The target is a lactate dehydrogenase from Hymenobacteraceae, possibly a single domain of the enzyme, and the binder is a nanobody. The site includes a hydrophobic patch on the target's strands and the neighbouring end of its last helix, bordered by loops and another helix.

Target sequence: MKVIAYGIRPSEKGLLAQANHKKHEITLISNPLSAETAFYAQGKEAVIVFAPSGVSGHALKVLAALGIRFIATRFDGPGPGSPGKGTAARLGILWANVTVPSTPGQAPSLEDLQRAAAQTIRQLDDWQLLA

Starting nanobody: QVQLVETGGGLVQPGGSLRLSCTASGFTISDHSMTWYRQAPGKQRELVAVIGKTGSTSNYTDSVRGRFTISRDNTKNMVYLQMNSLKPEDTAVYYCNVWGGTSWGQGTQVTVSS

This is the structural model for those sequences.
Amino acid sequence: MKVIAYGIRPSEKGLLAQANHKKHEITLISNPLSAETAFYAQGKEAVIVFAPSGVSGHALKVLAALGIRFIATRFDGPGPGSPGKGTAARLGILWANVTVPSTPGQAPSLEDLQRAAAQTIRQLDDWQLLA
Amino acid sequence: QVQLVETGGGLVQPGGSLRLSCTASGFTISDHSMTWYRQAPGKQRELVAVIGKTGSTSNYTDSVRGRFTISRDNTKNMVYLQMNSLKPEDTAVYYCNVWGGTSWGQGTQVTVSS
Repeated sequence: MKVIAYGIRPSEKGLLAQANHKKHEITLISNPLSAETAFYAQGKEAVIVFAPSGVSGHALKVLAALGIRFIATRFDGPGPGSPGKGTAARLGILWANVTVPSTPGQAPSLEDLQRAAAQTIRQLDDWQLLA
Repeated sequence: QVQLVETGGGLVQPGGSLRLSCTASGFTISDHSMTWYRQAPGKQRELVAVIGKTGSTSNYTDSVRGRFTISRDNTKNMVYLQMNSLKPEDTAVYYCNVWGGTSWGQGTQVTVSS
């Protein structure tokens, strides 16, 4: 599956690549997802959004217009929920949250970040069967 | 041209079941992933379920997972939604479509009320 990952931290790039094992064609960019950067998803099928406060309705409309069908979000901790999820459902975009397991007040361990990367890839694997 | 006709809606008590049918014409569904949407009064239309082209893989919104089953019959150009353990929150007009499609049928009303 052709995928673009927005806002990925340098420390997580290797973890995602190892979990992926070259299964999906994942383009990694450090830019956050916005209405302006959403056009970089042209030709892609899925989007991964790292550590966002949310996904704007404007960005979602651009992604839908480009043919994006899948969004996975990577929140650190419980986060503010999924503020863009309702708009995504209206646009026909499947949404998955991958939450990094953590104890309140503690940074995620390497093992937790590895597990989250593996969960993200499993979600892409499941979605690829729908395409 | 492209038409989608939804049937099988009705009034049912909580815990009941309904089976919705979608008849597609003007195109062959076998080339498309197919969806069900619903729209409750005063709310936005939302994706409920999606089924892949062959019918081997499906996905659901969390609120219906385990209760609803999407299926398809490509030879009849039809899509189905089996709805079990119905709740008042499932009250809506239900629509089928091609995934990403912009042409909508009339839908079929499902009302879950005691």

Every structure and binding outcome here is computed, with no experimental measurement behind it. Residues are numbered sequentially along each chain, not by an antibody scheme. Each step makes substitutions in the nanobody and compares the result with the parent sequence, the best design so far.

At the start, the nanobody's Leu47, Val50, Asn59 and Trp99 surround the target's Leu94. Its Ser33, Val50, Thr57 and Trp99 meet the target's Leu130, and its Asp62 forms a salt bridge with the target's Lys85.

## Step 1: Ser33→Asn

Q: Would the Ser33→Asn variant bind better or worse than the parent sequence?

A: Neither; predicted binding is about the same. In CDR1, both small polar residues hydrogen-bond to the backbone of the target's Leu130. The nanobody's Val50 loses contact with that leucine at no evident cost. Ser33 stays.

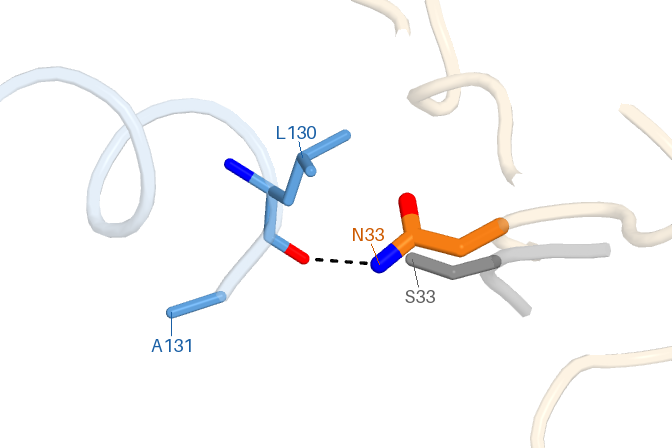
Ser33→Asn beside the target's Leu130 and Ala131, with the old side chain gray, the new one orange and target residues blue. Throughout, dashed lines are the polar contacts of just the one model drawn; some don't hold up in repeat predictions, and the text doesn't count them.

## Step 2: Thr57→Leu

Q: Which direction does affinity move with Thr57→Leu?

A: Downward, in the prediction. Thr57, in CDR2, rests against the target's Leu129 and Leu130. Another leucine looks like a natural partner for them, yet the variant cannot be placed reliably on the target, so contacts offer no explanation. Thr57 stays.

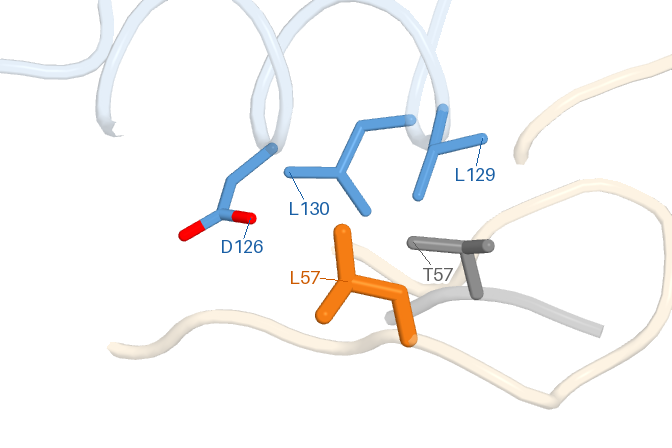
Thr57→Leu near the target's Asp126, Leu129 and Leu130.

## Step 3: Thr57→Asn

Q: Is the Thr57→Asn variant a worse binder than the parent sequence?

A: No, it is predicted to be equivalent. Asparagine keeps contact with the target's Leu129 and gives up Leu130, suggesting that threonine gains little from touching the latter. The parent sequence is unchanged.

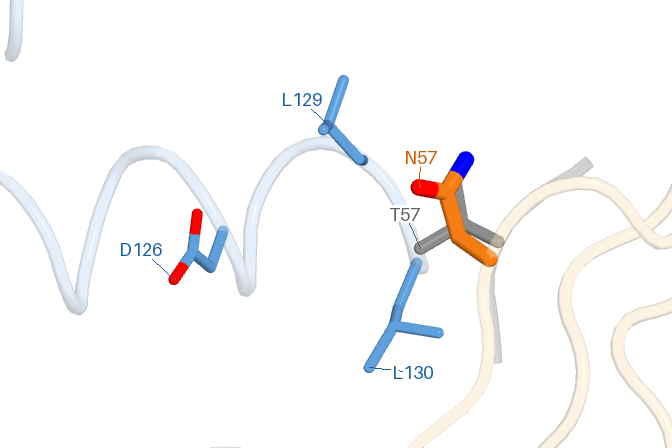
Thr57→Asn with the target's Asp126, Leu129 and Leu130.

## Step 4: Asn59→Gln

Q: Asn59→Gln would impair recognition of the target. True?

A: Not true; recognition is predicted to improve. Asn59, in CDR2, lies against the target's Leu94. Glutamine keeps that contact and also reaches Trp127 and Leu130, while the nanobody's Asp62 settles against the target's Lys85. The extra methylene probably lets the side chain bridge strand and helix. Gln59 enters the parent sequence.

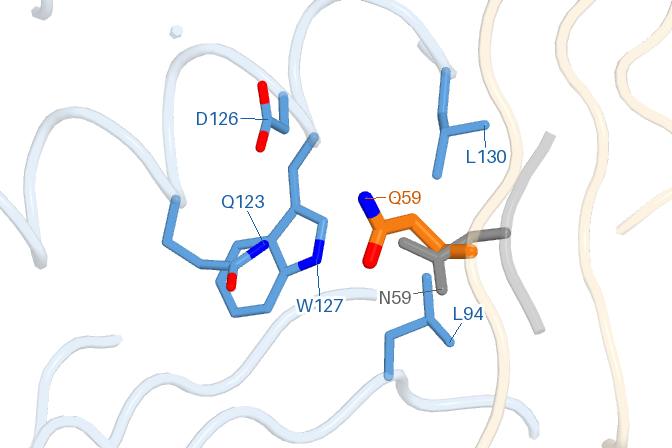
Asn59→Gln among the target's Leu94, Trp127 and Leu130.

## Step 5: Val50→Trp

Q: Up, down or flat: binding after Val50→Trp?

A: Sharply down, by prediction. Val50, in CDR2, nestles against the target's Leu94 and Leu130. With tryptophan, no dependable binding arrangement emerges. The indole is probably too large for this spot in the middle of the interface. Val50 stays.

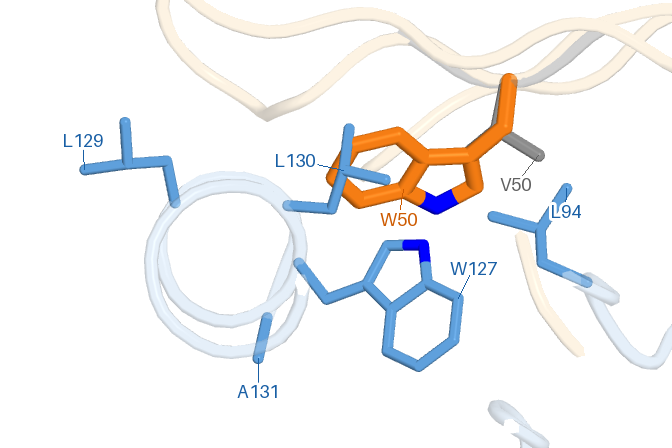
Val50→Trp laid onto the earlier design's pose, near the target's Leu94, Trp127 and Leu130.

## Step 6: Ser58→Tyr

Q: Does Ser58→Tyr make a better or worse binder?

A: Neither; the modelled binding is about the same. Both residues at this CDR2 position only graze the target's Leu130. Nearby, the nanobody's Gln59 trades packing for hydrogen bonds to the target's Trp95 backbone and Trp127, its Thr57 reaches Asp126, and its Val50 leaves Leu130. These shifts apparently balance, and Ser58 stays.

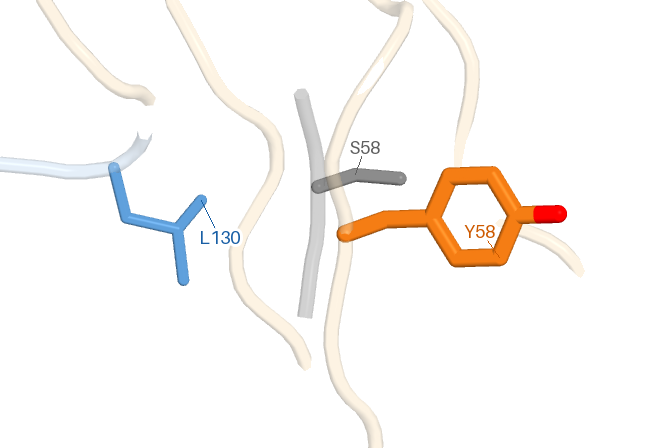
Ser58→Tyr beside the target's Leu130.

## Step 7: Gly52→Asp

Q: Which way does affinity move with Gly52→Asp?

A: Far downward, as computed. Gly52, in CDR2, sits at the edge of contact with the target's Leu129 and Leu130. The aspartate variant has no trustworthy pose. A carboxylate beside these leucines may be both crowded and short of polar partners. Gly52 stays.

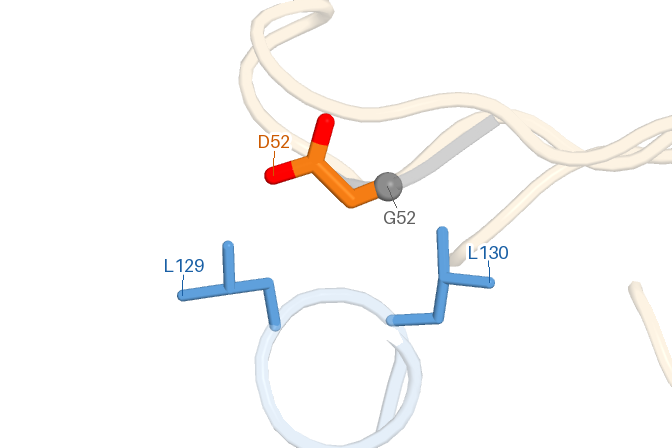
Gly52→Asp next to the target's Leu129 and Leu130.

## Step 8: Thr57→Ile

Q: Is the Thr57→Ile variant worse at binding the target?

A: Yes, it is predicted to be worse. Isoleucine keeps threonine's contacts with the target's Leu129 and Leu130 and adds Asp126, while the nanobody's Gln59 gains a hydrogen bond to Trp127. These contacts do not explain the drop, a reminder that touching more need not mean fitting better. Thr57 stays.

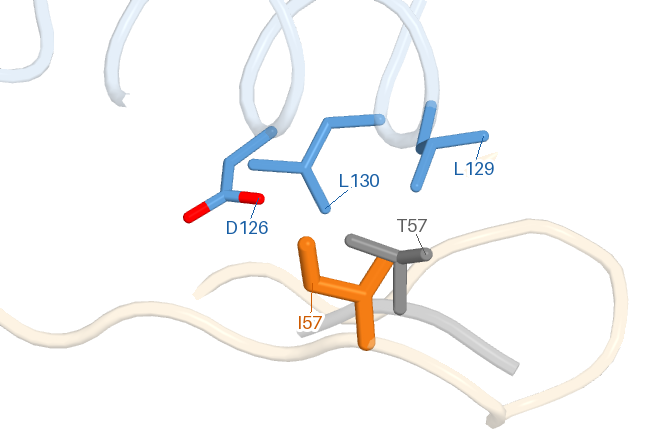
Thr57→Ile against the target's Asp126, Leu129 and Leu130.

## Step 9: Thr57→Phe

Q: Thr57→Phe would impair recognition of the target. True?

A: Not true; predicted recognition improves greatly. The ring lies against the target's Asp126, Trp127 and Leu130, giving up Leu129. A flat aromatic face that reaches Trp127 plausibly supplies what leucine and isoleucine do not.

Its nanobody neighbours adjust. Ser33 presses against the target's Leu130, and Lys53 and Gln59 hydrogen-bond to the backbones of Ala131 and Trp95, respectively. Gln59 stops packing against Trp127 and Leu130, and Trp99 loses its bond to the target's Gly92. Phe57 is carried forward.

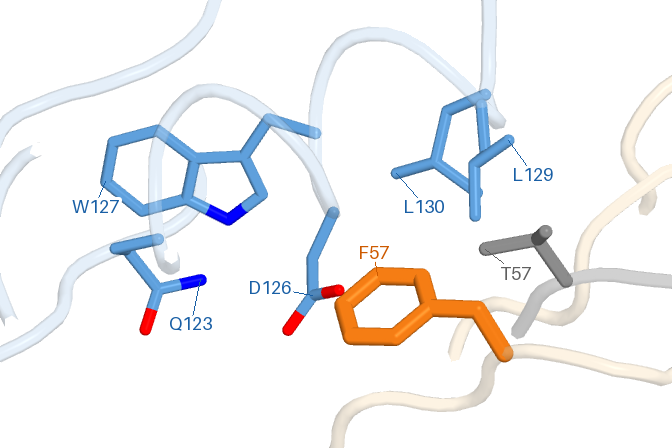
Thr57→Phe with the target's Asp126, Trp127, Leu129 and Leu130.

## Step 10: Phe57→Tyr

Q: Up, down or flat: binding after Phe57→Tyr?

A: Flat, in the prediction. Tyrosine keeps the ring's contacts, adds the target's Leu129 and hydrogen-bonds to its Gln123. The nanobody's Trp99 also meets Leu130. The new hydrogen bond may merely replace one made with water. Phe57 stays.

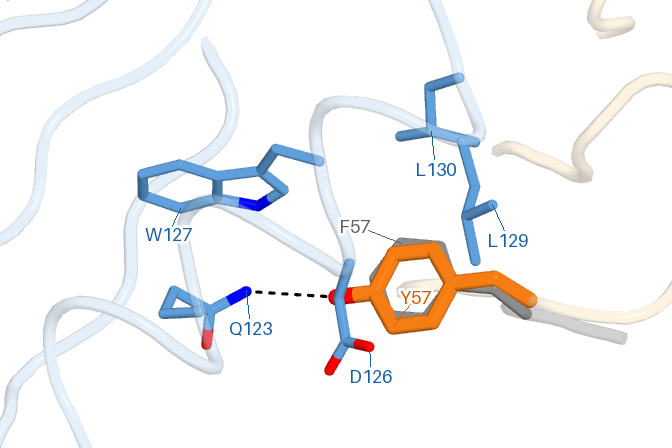
Phe57→Tyr near the target's Gln123, Asp126 and Trp127.

## Step 11: Phe57→Gly

Q: Would the Phe57→Gly variant bind better or worse?

A: Worse; predicted binding drops. Glycine abandons the target's Asp126 and Trp127 and only brushes Leu129 and Leu130. The nanobody contacts that Ser33, Lys53 and Gln59 gained with the ring disappear. Gln59 returns to Trp127 and Leu130, and framework Gln44 hydrogen-bonds to the target's Arg90, apparently without making up the loss. Phe57 stays.

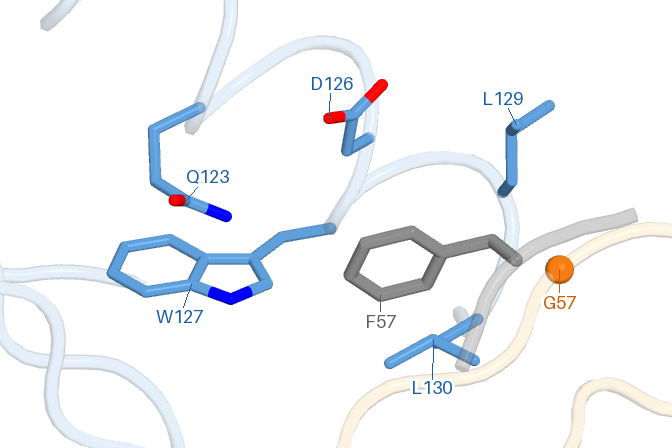
Phe57→Gly beside the target's Asp126, Trp127, Leu129 and Leu130.

## Step 12: Ser33→Asn/Gly100→Trp

Q: Which direction does affinity move with Ser33→Asn/Gly100→Trp?

A: Upward, as modelled. Asn33 preserves serine's contacts with the target's Leu130. In CDR3, Gly100 only skims the target's Arg69, whereas tryptophan spreads over Ala64, Gly67, Ile68, Arg69 and Gly92 and hydrogen-bonds to the Gly92 backbone. A broad indole suits a surface where glycines leave the main chain exposed.

The nanobody's Trp99 regains its Gly92 bond and Leu130 contact, its Phe57 reaches Leu129, and its Lys53 releases Ala131. Asn33 alone is neutral in an earlier parent, but Trp100 is never tried alone, so the gain belongs to the pair. Both are carried forward.

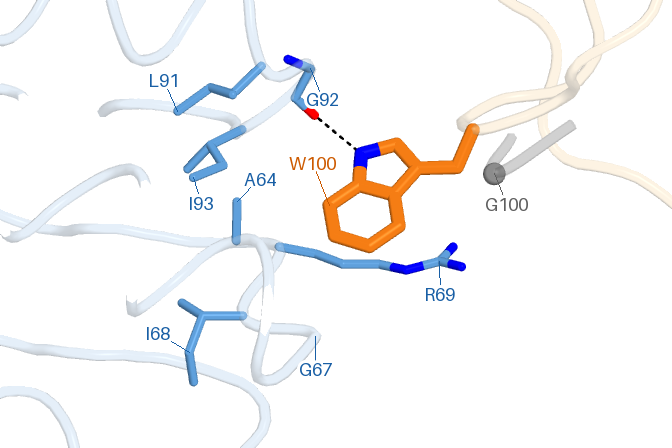
Gly100→Trp among the target's Ala64, Gly67, Ile68, Arg69 and Gly92.

## Step 13: Phe57→Leu

Q: Is the Phe57→Leu variant worse than the parent sequence?

A: Yes, it is expected to bind less well. Leucine holds the target's Asp126 and Leu130 but misses Trp127 and Leu129. The nanobody's Val50 and Trp99 also lose Leu130. Hydrophobicity alone seems a poor replacement for the ring's shape and reach. Phe57 stays.

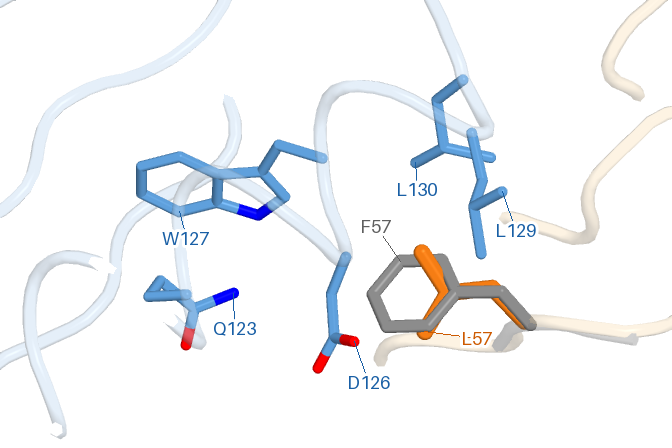
Phe57→Leu with the target's Asp126, Trp127, Leu129 and Leu130.

## Step 14: Gly52→Arg

Q: Gly52→Arg would impair recognition of the target. True?

A: True, according to the prediction. Where glycine scarcely meets the target's Leu130, arginine leans on Leu129 and Leu130 and hydrogen-bonds to the Leu129 backbone. However, the nanobody's Phe57 loses the target's Trp127. Since aspartate also fares badly, this position may have little tolerance for bulk or charge. Gly52 stays.

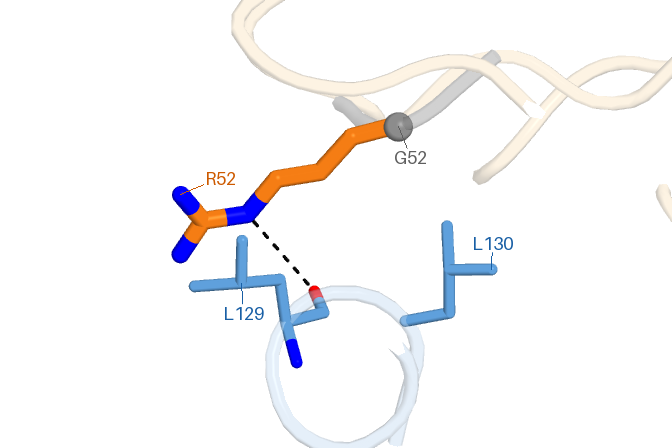
Gly52→Arg against the target's Leu129 and Leu130.

## Step 15: Phe57→Tyr

Q: Up, down or flat: binding after Phe57→Tyr in the current parent sequence?

A: Flat, as computed. Both rings contact the target's Asp126, Trp127, Leu129 and Leu130, and tyrosine again adds a hydrogen bond to Gln123. The shared ring appears to do the work. Phe57 stays.

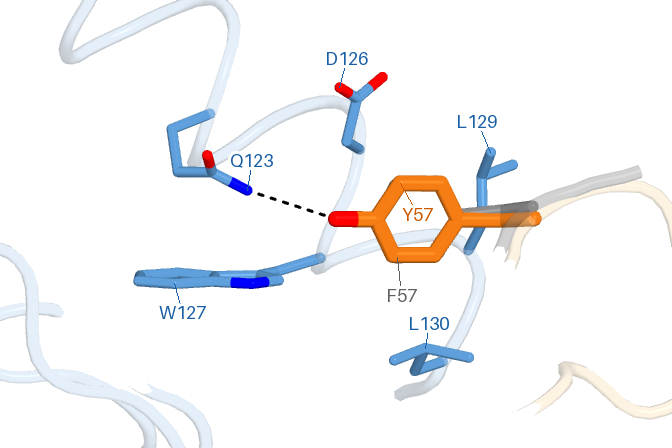
Phe57→Tyr among the target's Gln123, Asp126, Trp127, Leu129 and Leu130.

## Step 16: Asn33→Met

Q: Does the Asn33→Met variant bind better or worse?

A: Much worse; predicted binding falls steeply. Asn33 touches the target's Leu130 and hydrogen-bonds to its backbone, while the methionine variant finds no convincing position on the target. Methionine is longer and lacks the side-chain donor that serine and asparagine share, and either difference could matter. Asn33 stays.

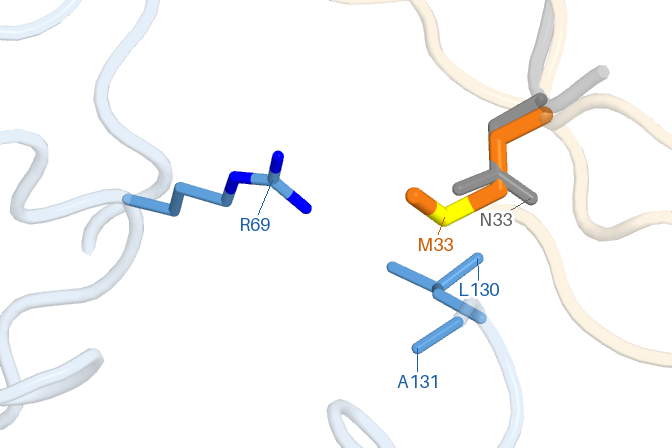
Asn33→Met near the target's Arg69, Leu130 and Ala131.

## Step 17: Gln59→Asn

Q: Which way does affinity move with Gln59→Asn?

A: Steeply downward, in the prediction. Gln59 now rests on the target's Leu94 and hydrogen-bonds to the Trp95 backbone and to Trp127. Asparagine loses these bonds and hardly reaches Leu94 or Trp127, and the nanobody's Phe57 also slips off Trp127. Both residues carry an amide, so length is the likely difference. Gln59 stays.

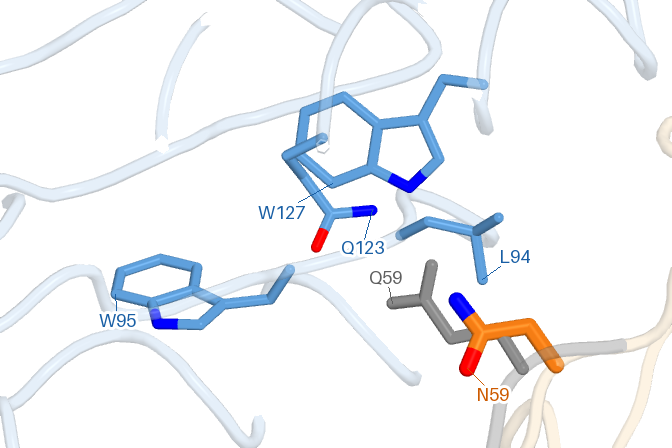
Gln59→Asn beside the target's Leu94, Trp95 and Trp127.

## Step 18: Val50→Ile/Phe57→Trp

Q: Is the Val50→Ile/Phe57→Trp variant worse at binding the target?

A: Yes, it is predicted to be far worse. Both substitutions enlarge residues that contact the target's Leu130, and the complex can no longer be modelled with confidence. Crowding is plausible, but neither substitution is tried alone, so neither can be singled out. Val50 and Phe57 stay.

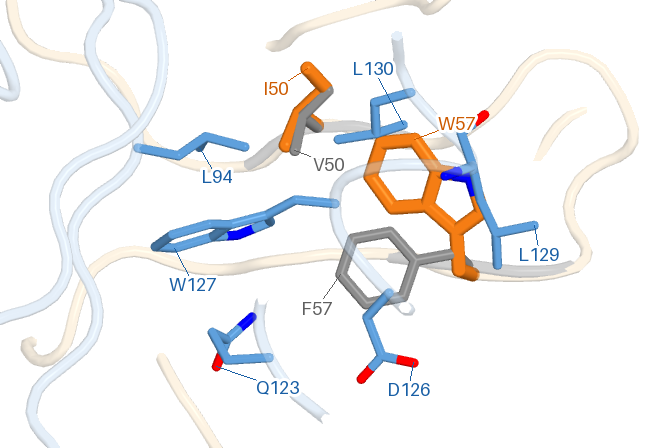
Val50→Ile/Phe57→Trp laid onto the earlier design's pose, near the target's Leu94, Trp127 and Leu130.

## What this target wants

The best design is the parent sequence from step 12, carrying Ser33→Asn/Thr57→Phe/Asn59→Gln/Gly100→Trp. Its interface is modelled with confidence, and it is predicted to bind far better than the starting nanobody.

Final nanobody: QVQLVETGGGLVQPGGSLRLSCTASGFTISDHNMTWYRQAPGKQRELVAVIGKTGSFSQYTDSVRGRFTISRDNTKNMVYLQMNSLKPEDTAVYYCNVWWGTSWGQGTQVTVSS

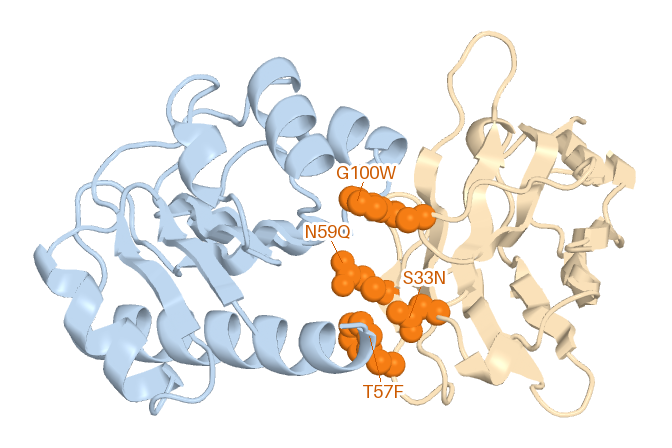
The final complex, with the target pale blue, the nanobody pale orange and side chains that differ from the start as orange spheres.

The predictions favor a binder that encloses the target's Leu94 and Leu130 and extends to Trp127. At nanobody position 57, that means phenylalanine or tyrosine lying along the last helix. Position 59 does better with glutamine, long enough to link the target's Trp95 backbone and Trp127. Position 33 suits a small hydrogen-bond donor, serine or asparagine, facing the Leu130 backbone. Trp100, favored together with Asn33, joins Trp99 in covering the target's loops around Arg69 and Gly92.

Framework contacts persist without being tested by substitution: the nanobody's Leu47 pairs backbones with the target's Ala89, its Gln44 meets Arg90, and its Asp62 bridges to Lys85.

The predictions also favor keeping the nanobody's Val50 and Gly52 small. They argue against tryptophan at 50, aspartate or arginine at 52, methionine at 33, asparagine at 59, and leucine, isoleucine or glycine at 57. On this surface, shape and reach appear to matter more than simply adding hydrophobic bulk or another hydrogen bond.